Designing an antibody Fv against a Saprospiraceae HPt domain-containing protein

The target was an HPt domain-containing protein from a Saprospiraceae bacterium, and the sequence used may represent just one of its domains.

Target sequence: MEILIDLKLIREIVFRDDQLLKEMLDEWIQDSDLKMNAILEMVKANHTERLFNKIHELKTNFSMIHCPQGIQSCEQIIGFIERQDALDTLELNQLKLILSNVKKQLLNQIEHIK

Starting antibody Fv: VH: EVQLQESGPSLVKPSQTLSLTCSVTGDSRTPDYWSWIRKFPGNKLEYMGYIDSEGDTDYHPSLKSRISITRDTSKNQYYLQLNSVTTEDTATYYCASYKDDVWGAGTTVTVSS VL: DIVLTQSPATLSVTPGDSVSLSCRASQSIDFELHWYQQKSHESPRLLIKYSSRSVSGIPSRFSGSGSGTDFTLSINSVETEDFGMYFCQQNFFPQFTFGGGTKLEIK

Here is the predicted structure of the unmutated complex.
Amino acid sequence: MEILIDLKLIREIVFRDDQLLKEMLDEWIQDSDLKMNAILEMVKANHTERLFNKIHELKTNFSMIHCPQGIQSCEQIIGFIERQDALDTLELNQLKLILSNVKKQLLNQIEHIK
Amino acid sequence: EVQLQESGPSLVKPSQTLSLTCSVTGDSRTPDYWSWIRKFPGNKLEYMGYIDSEGDTDYHPSLKSRISITRDTSKNQYYLQLNSVTTEDTATYYCASYKDDVWGAGTTVTVSS
Amino acid sequence: DIVLTQSPATLSVTPGDSVSLSCRASQSIDFELHWYQQKSHESPRLLIKYSSRSVSGIPSRFSGSGSGTDFTLSINSVETEDFGMYFCQQNFFPQFTFGGGTKLEIK
Repeated sequence: MEILIDLKLIREIVFRDDQLLKEMLDEWIQDSDLKMNAILEMVKANHTERLFNKIHELKTNFSMIHCPQGIQSCEQIIGFIERQDALDTLELNQLKLILSNVKKQLLNQIEHIK
Repeated sequence: EVQLQESGPSLVKPSQTLSLTCSVTGDSRTPDYWSWIRKFPGNKLEYMGYIDSEGDTDYHPSLKSRISITRDTSKNQYYLQLNSVTTEDTATYYCASYKDDVWGAGTTVTVSS
Repeated sequence: DIVLTQSPATLSVTPGDSVSLSCRASQSIDFELHWYQQKSHESPRLLIKYSSRSVSGIPSRFSGSGSGTDFTLSINSVETEDFGMYFCQQNFFPQFTFGGGTKLEIK
């Protein structure tokens, strides 16, 4: 499955300033990494309320770059939490792989900014 | 430009609590994550944990029972407490800004009677 | 927890030599491996991020490669200021870990 992103919104927020774009994409990557790591820890610690909030935060990050696969993955995990279904490593690994793919695309964008 | 400086005692007795302060100055982009890292004799590095802009922490599992990372945002200071220290806690302690990849100069703490 | 194994533990070279330092992860961390340099009496300094991405202000003689579990830091034509410790680091999994380090020393 191809992981899609669209940076139109971020480019408008930075008024198409390439240096600010680079900084915002770097911040997106770093913030999303830390949120993903926090999610993994909260699952291990069974901190359901904090997990729910953190997943929503990460979903917002994917919305900012218009990544439907990231949004859908977050929504699936939210659904498991709301139904009180057990989360296993499959759902978390899928989210992690989507994030890894997005980061690779963003890093390529950053590298091509002059 | 973000600058970090560690401060605290250089000598702590076994069984006591090690308390260190990280003071942050200069332009700091938010949100950021502040980390504590230590380097043992023999040049091994250990990531101890971090505190984020919302006050959430994450600690190395081997330290979880005796570590605390806290902050005072009004002073722009970040604190490390390590309880029940032993001579194996002798190390150089660094604070670091995760986003800016800026490290403090480090402070060496010796645990000895 | 992810164990990063660096080899060799010590590498003795003459300035002008080209060298490679190895870092192996105990499980895949994709491309999310970073390299740090620490000279005597200095704080660690980021050299390479995300396996192979350049860092502003770092000399071009430093390069990185690899993905999955096997990663390499290369130094083309070592200079006298390059001697010191080199660490790989991962933050792909929540317990961020460092490798044991490689000491680069003058022969």

The site was a helical surface where target Leu34, Leu40 and Leu107 lay among charged and polar residues. The heavy chain faced the region around target Glu27, Leu34 and Lys54, while the light chain covered target Asn37 to Glu41 and Lys96 to Glu111. Numbering is sequential along each chain and follows no antibody scheme. Nothing was measured: all structures and binding effects were computed by a model.

1. Light-chain F96Y added a hydroxyl to a CDR-L3 ring that rested against target Asn37. The mutation was predicted to be tolerated, with no clear gain, and the starting design remained the current lead. The tyrosine hydrogen-bonded to Asn37, but heavy-chain Tyr98 lost contact with target Leu34, so gain and loss may have cancelled.

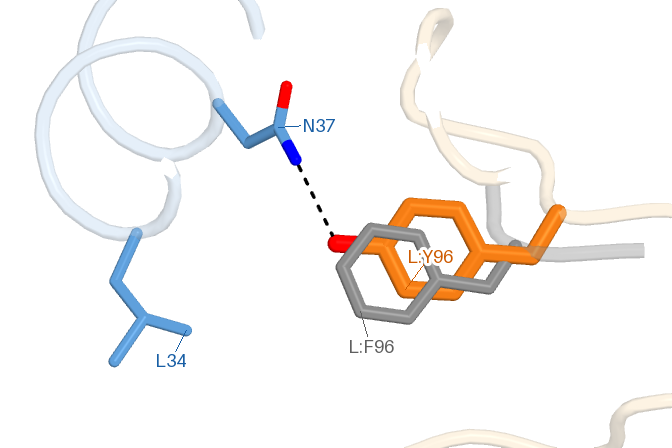
Light-chain F96Y beside target Leu34 and Asn37, with the old side chain gray, the new one orange and target residues blue. Dashes in these pictures mark polar contacts in a single prediction; the discussion ignores those that don't recur across predictions.

2. This round paired heavy-chain D56P with light-chain F96W. The CDR-H2 aspartate had formed salt bridges with target Arg50 and Lys54, and the phenylalanine had touched target Asn37. The pair was computed to be roughly neutral and was not kept. Proline gave up both bridges and only grazed Arg50, while tryptophan still met Asn37. Either the bridges contributed little overall, or other effects offset their loss.

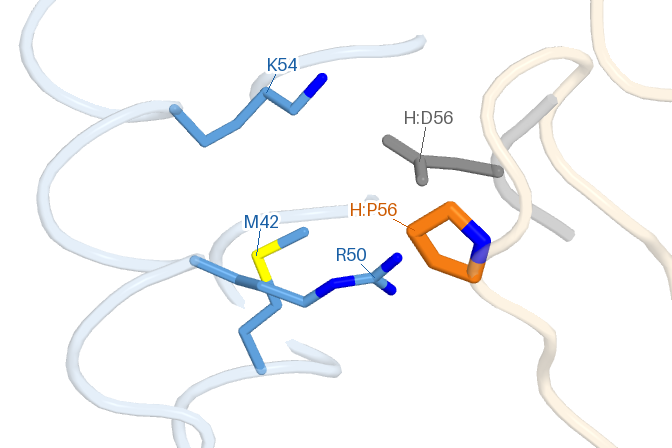
Heavy-chain D56P with target Met42, Arg50 and Lys54.

3. Light-chain Y50A removed a CDR-L2 ring that lay against target Leu107. The variant was predicted to bind far worse and was discarded. It could not be placed reliably on the target. A methyl group probably could not cover the leucine as the broad aromatic ring had.

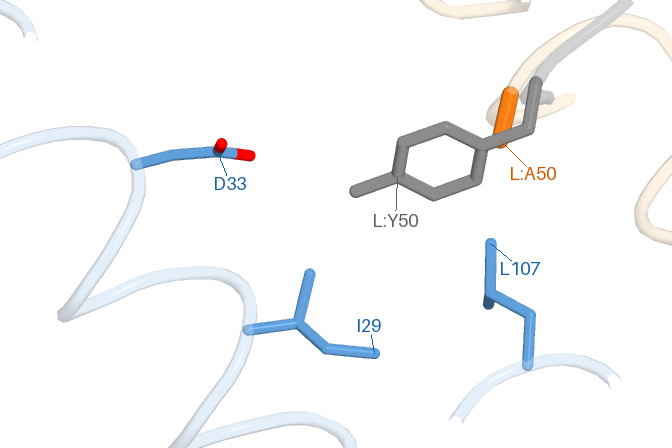
Light-chain Y50A with target Ile29, Asp33 and Leu107.

4. Heavy-chain D52S/Y98F changed a CDR-H2 aspartate that skimmed target Lys54 and a CDR-H3 tyrosine that contacted target Gln30 and Leu34. This design outperformed the current lead in silico and replaced it. The serine settled against Leu34, whereas the phenylalanine had no consistent partner. Heavy-chain Tyr33 gained a hydrogen bond to the backbone of target Asp33, and heavy-chain Glu54 bridged to target Lys35, though it also neared the like-charged target Asp31. Removing a poorly paired charge near a leucine may have helped, but neither mutation was tested alone.

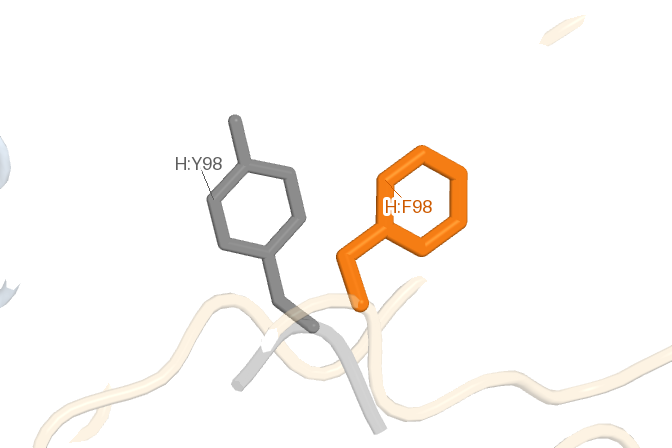
Heavy-chain Y98F, with the old binder superposed on the new pose and no target residue near enough to draw.

5. Heavy-chain P31L came with light-chain Y50I. The CDR-H1 proline had sat against target Gln30 and Asp31, and the tyrosine against target Leu107. The combination was computed to be strongly unfavorable and was dropped. No dependable binding pose emerged. As in round 3, losing the aromatic ring was a plausible cause, although replacing the proline could also have mattered.

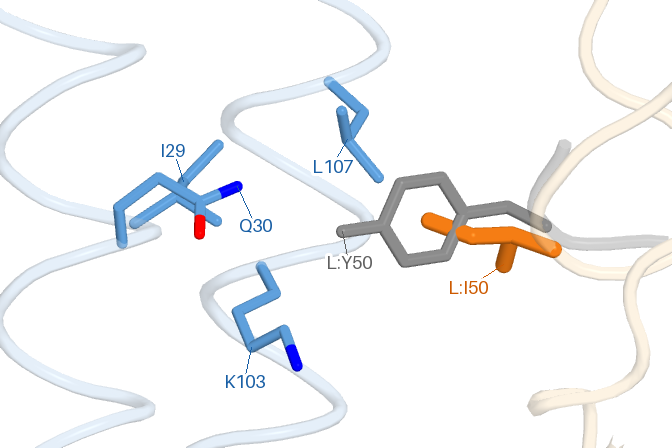
Light-chain Y50I, superposed on the earlier design's pose, with target Ile29, Gln30, Lys103 and Leu107.

6. Heavy-chain P31R and light-chain P94N replaced two prolines, the first touching target Gln30 and Asp31, the second, in CDR-L3, touching target Asn37, Leu40 and Glu41. Together they were expected to reduce affinity sharply, and neither was kept. Yet arginine formed salt bridges with target Glu27 and Asp31, and asparagine hydrogen-bonded to Glu41. Elsewhere, the bridge to target Lys35 and a backbone hydrogen bond from light-chain Phe92 to target Lys96 disappeared. The new polar contacts perhaps could not repay the loss of two loop-stiffening residues.

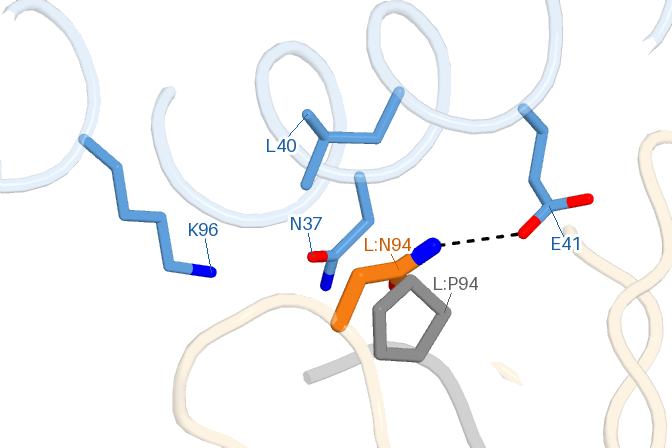
Light-chain P94N with target Asn37, Leu40, Glu41 and Lys96.

7. Heavy-chain Y33G was combined with light-chain Y50N. The first tyrosine, in CDR-H1, had covered target Leu34 and hydrogen-bonded to target Asn37 and the Asp33 backbone; the second had covered target Leu107. The variant underperformed badly in silico and was set aside. Its position on the target was uncertain. Stripping a ring from each leucine likely removed important packing, though the two effects could not be separated.

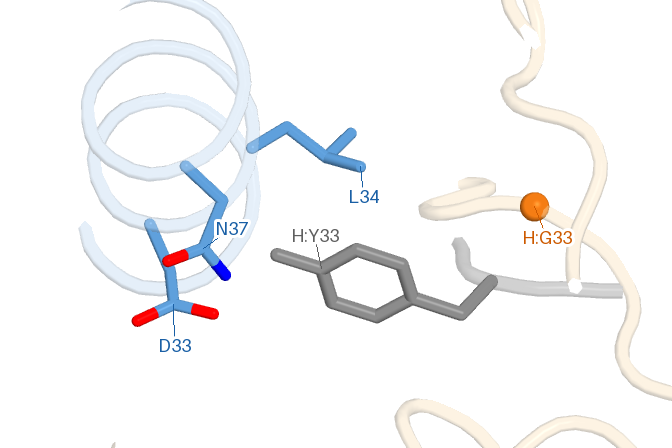
Heavy-chain Y33G, superposed on the earlier design's pose, with target Asp33, Leu34 and Asn37.

8. Light-chain P94T changed only the proline that met target Asn37, Leu40 and Glu41. It was predicted to be highly damaging, so proline stayed. Threonine retained just the Leu40 contact. In keeping with round 6, the proline ring probably supplied a fit and loop shape that these polar replacements could not.

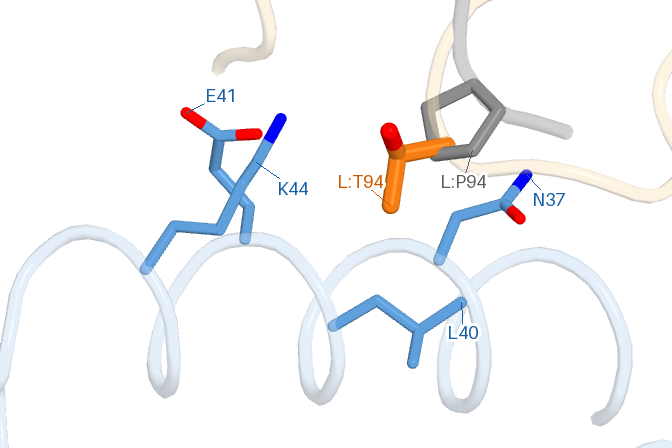
Light-chain P94T with target Asn37, Leu40, Glu41 and Lys44.

9. Light-chain E32L/F92L altered a CDR-L1 glutamate that bridged to target Lys103 while lying near target Asp33, and a CDR-L3 phenylalanine that held target Lys96 through packing and a backbone hydrogen bond. Binding was predicted to be much worse, and the current lead stood. The antibody adopted a different pose, with light-chain Leu32 against target Met24 and light-chain Leu92 brushing target Ile13. This suggested a weakened hold on the original site.

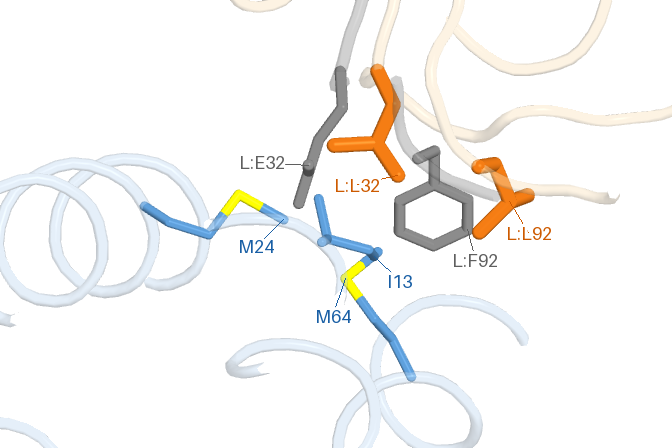
Light-chain E32L/F92L, with the old binder superposed on the new pose, beside target Ile13, Met24 and Met64.

10. Light-chain F92L was then made alone, at the position contacting target Lys96. It was computed to be very unfavorable and was not adopted. No trustworthy pose was obtained, even with light-chain Glu32 intact. Leucine can make the same backbone hydrogen bond, so the ring itself probably mattered, either by lying along the lysine or by supporting the loop.

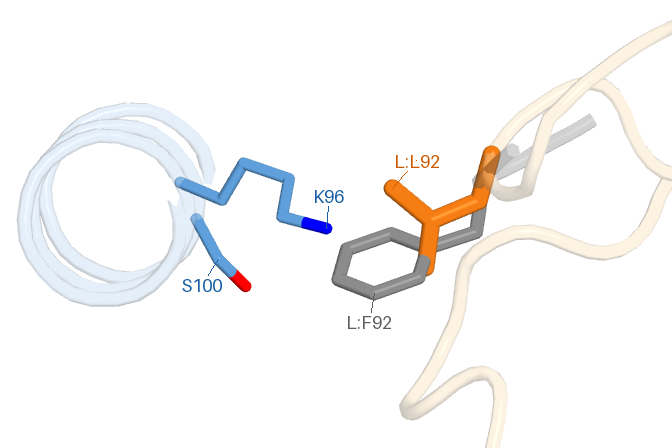
Light-chain F92L with target Lys96 and Ser100.

11. Heavy-chain E54D accompanied light-chain F93W. The CDR-H2 glutamate had bridged to target Lys35 and Lys54, near the acidic target Asp31 and Glu57; the CDR-L3 phenylalanine had no stable contact in the current lead. Predicted to be advantageous, the pair was carried forward. Aspartate kept the same charged neighbors and also touched target Leu34, tryptophan reached target Leu40 and Lys96, and heavy-chain Pro31 gained contact with target Glu27. Extra packing with the salt bridges preserved was the likely benefit, though each mutation's share was unknown.

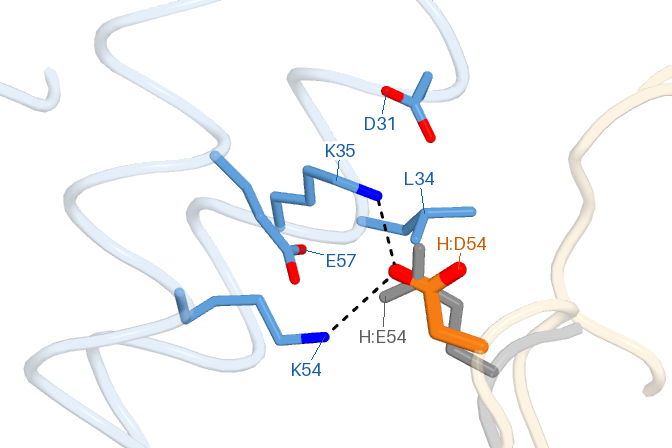
Heavy-chain E54D with target Asp31, Leu34, Lys35, Lys54 and Glu57.

12. Heavy-chain D56M replaced the aspartate that touched target Ala38 and bridged to target Arg50 and Lys54. The mutation was expected to reduce affinity and was left behind. Methionine lay against target Met42 instead, heavy-chain Asp54 lost its bridge to target Lys35, and heavy-chain Pro31 left target Glu27. Because removing the same charge had been tolerated in round 2, on a different background, these wider shifts may have mattered more than charge alone.

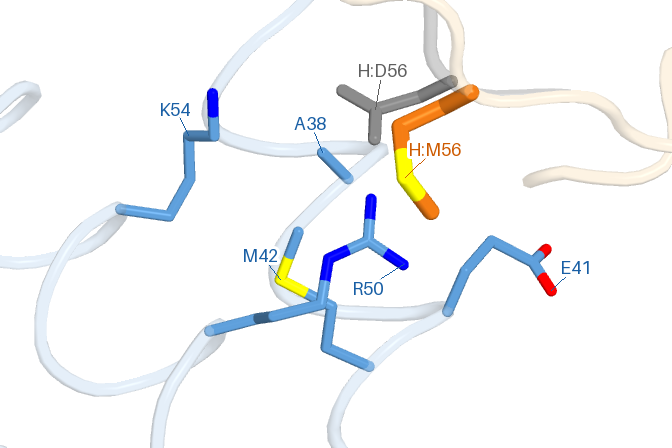
Heavy-chain D56M with target Ala38, Glu41, Met42, Arg50 and Lys54.

13. Heavy-chain D58I changed a CDR-H2 aspartate that sat against the likewise negative target Glu41. The variant was predicted to bind better and became the current lead. Isoleucine preserved the contact without the charge, which probably relieved repulsion. Heavy-chain Thr30 also met target Glu27 and light-chain Phe31 met target Lys103, although light-chain Trp93 lost touch with target Leu40.

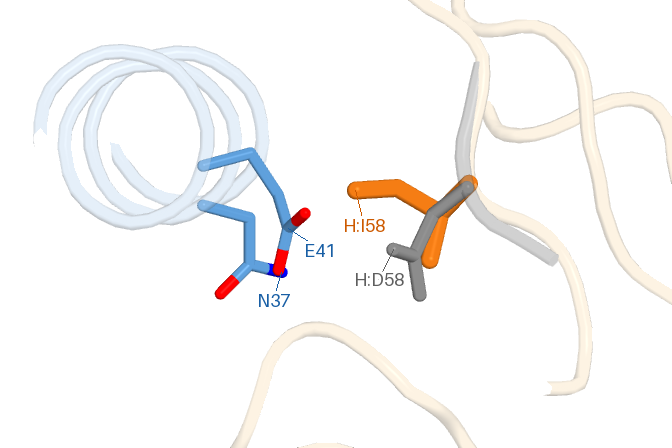
Heavy-chain D58I with target Asn37 and Glu41.

14. Light-chain D30R reversed the charge of a CDR-L1 residue that hydrogen-bonded to target Ser100. It underperformed by a wide margin in silico and was rejected. The complex could not be modelled with confidence. A long, positive side chain was presumably ill suited to a helix carrying target Lys96, Lys103 and Lys104.

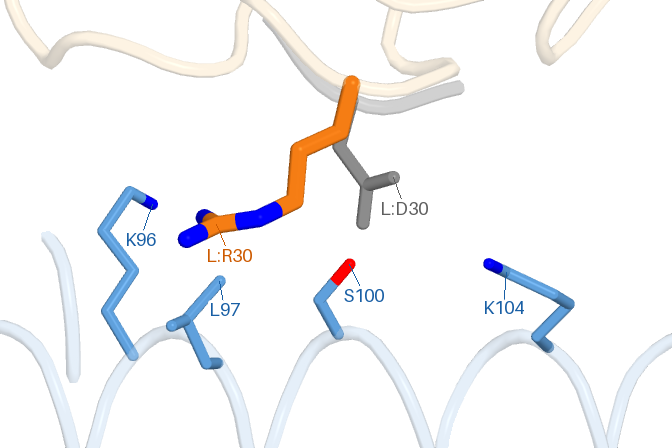
Light-chain D30R, superposed on the earlier design's pose, with target Lys96, Leu97, Ser100 and Lys104.

15. Heavy-chain S53A joined light-chain D30E. The CDR-H2 serine had made only glancing contact with target Leu34, and the aspartate had bonded to target Ser100. This pair was computed to be unfavorable, leaving the current lead unchanged. Alanine made no lasting contact, and glutamate traded the Ser100 bond for packing against target Leu97. The heavy chain gained hydrogen bonds to target Gln30 and Asn37 but lost some packing and its bond to the target Asp33 backbone. Side-chain length may have mattered at light-chain position 30, though the alanine could have contributed.

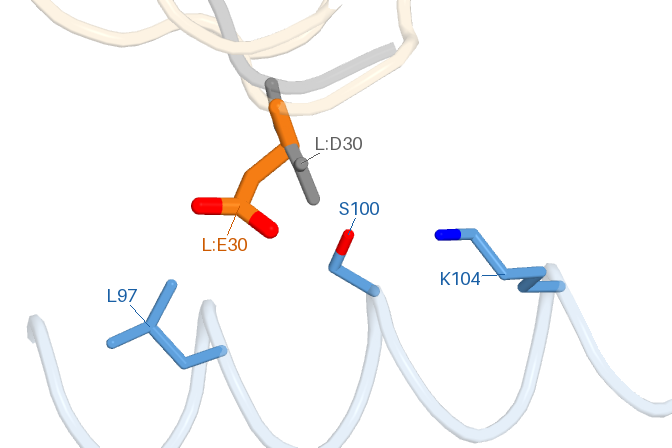
Light-chain D30E with target Leu97, Ser100 and Lys104.

16. Heavy-chain K99R was tried with light-chain R53N. The CDR-H3 lysine had bridged to target Asp26 and touched target Gln30; the CDR-L2 arginine had touched target Leu107, hydrogen-bonded to target Asn108 and bridged to target Glu111. The mutations were predicted to be tolerated without benefit and were not retained. The new arginine reproduced the lysine's contacts, while asparagine scarcely reached Leu107 and Glu111. A new bridge from heavy-chain Arg29 to Asp26 may have helped balance the losses.

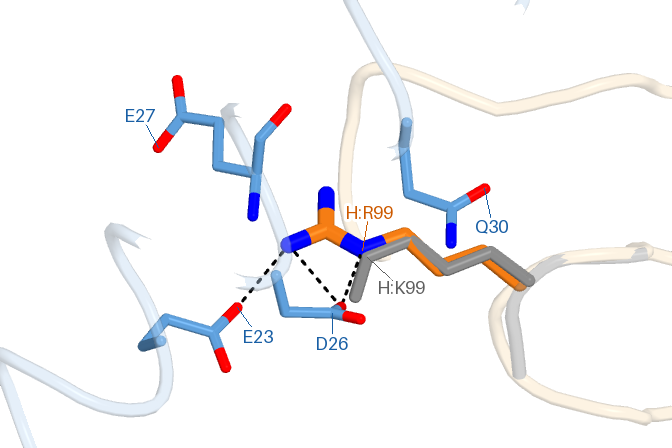
Heavy-chain K99R with target Glu23, Asp26, Glu27 and Gln30.

17. Heavy-chain S52Y enlarged the serine that rested on target Leu34. It was expected to reduce affinity greatly, so serine remained. Tyrosine touched Leu34 and hydrogen-bonded to target Asp31, and further hydrogen bonds formed to target Asn37 and Glu41. However, heavy-chain Pro31 lost its packing against target Gln30 and Asp31, and heavy-chain Tyr33 lost its bond to the target Asp33 backbone. The bulky ring probably displaced CDR-H1.

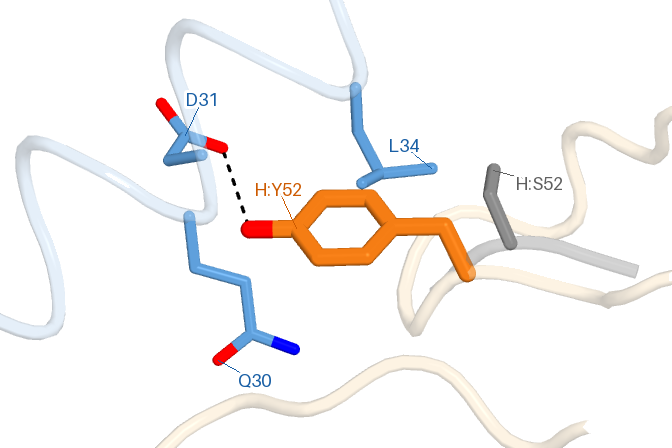
Heavy-chain S52Y with target Gln30, Asp31 and Leu34.

The best design overall came from round 13 and carried heavy-chain D52S/E54D/D58I/Y98F with light-chain F93W. It was predicted to bind far better than the starting antibody, through a confidently modelled interface.

Final design: VH: EVQLQESGPSLVKPSQTLSLTCSVTGDSRTPDYWSWIRKFPGNKLEYMGYISSDGDTIYHPSLKSRISITRDTSKNQYYLQLNSVTTEDTATYYCASFKDDVWGAGTTVTVSS VL: DIVLTQSPATLSVTPGDSVSLSCRASQSIDFELHWYQQKSHESPRLLIKYSSRSVSGIPSRFSGSGSGTDFTLSINSVETEDFGMYFCQQNFWPQFTFGGGTKLEIK

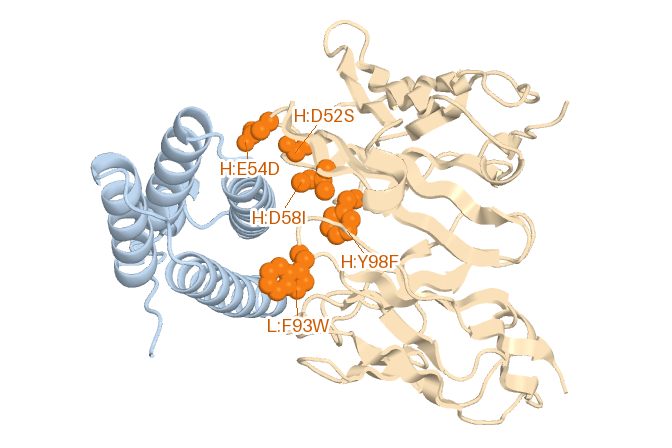
The final complex, with the target pale blue, the binder pale orange and side chains that differ from the start shown as orange spheres.

On the light chain, the predictions favored aromatic rings at Tyr50, against target Leu107, and Phe92, against target Lys96, together with proline at position 94 beside target Asn37, Leu40 and Glu41. They also favored a short acid at light-chain position 30, facing target Ser100. A single mutation at each of these positions was computed to be very damaging. Light-chain Phe31, Glu32 and Trp93 added contacts with the target's lysines, though none was tested alone.

On the heavy chain, the favored design surrounded target Leu34 with the hydrogen-bonding ring of Tyr33, a small neutral residue at position 52, and an aspartate at position 54 that reached target Lys35 and Lys54. It kept heavy-chain Pro31 against target Gln30 and Asp31, and a positive residue at heavy-chain position 99 opposite target Asp26. Much of this evidence came from paired mutations; the one isolated gain was uncharged isoleucine at heavy-chain position 58, facing target Glu41.

The predictions argued against removing the anchoring light-chain rings, placing an acid against target Glu41, putting arginine opposite target Ser100, crowding heavy-chain position 52, or using methionine at heavy-chain position 56. They gave little reward to new hydrogen bonds or salt bridges that came at the expense of existing packing.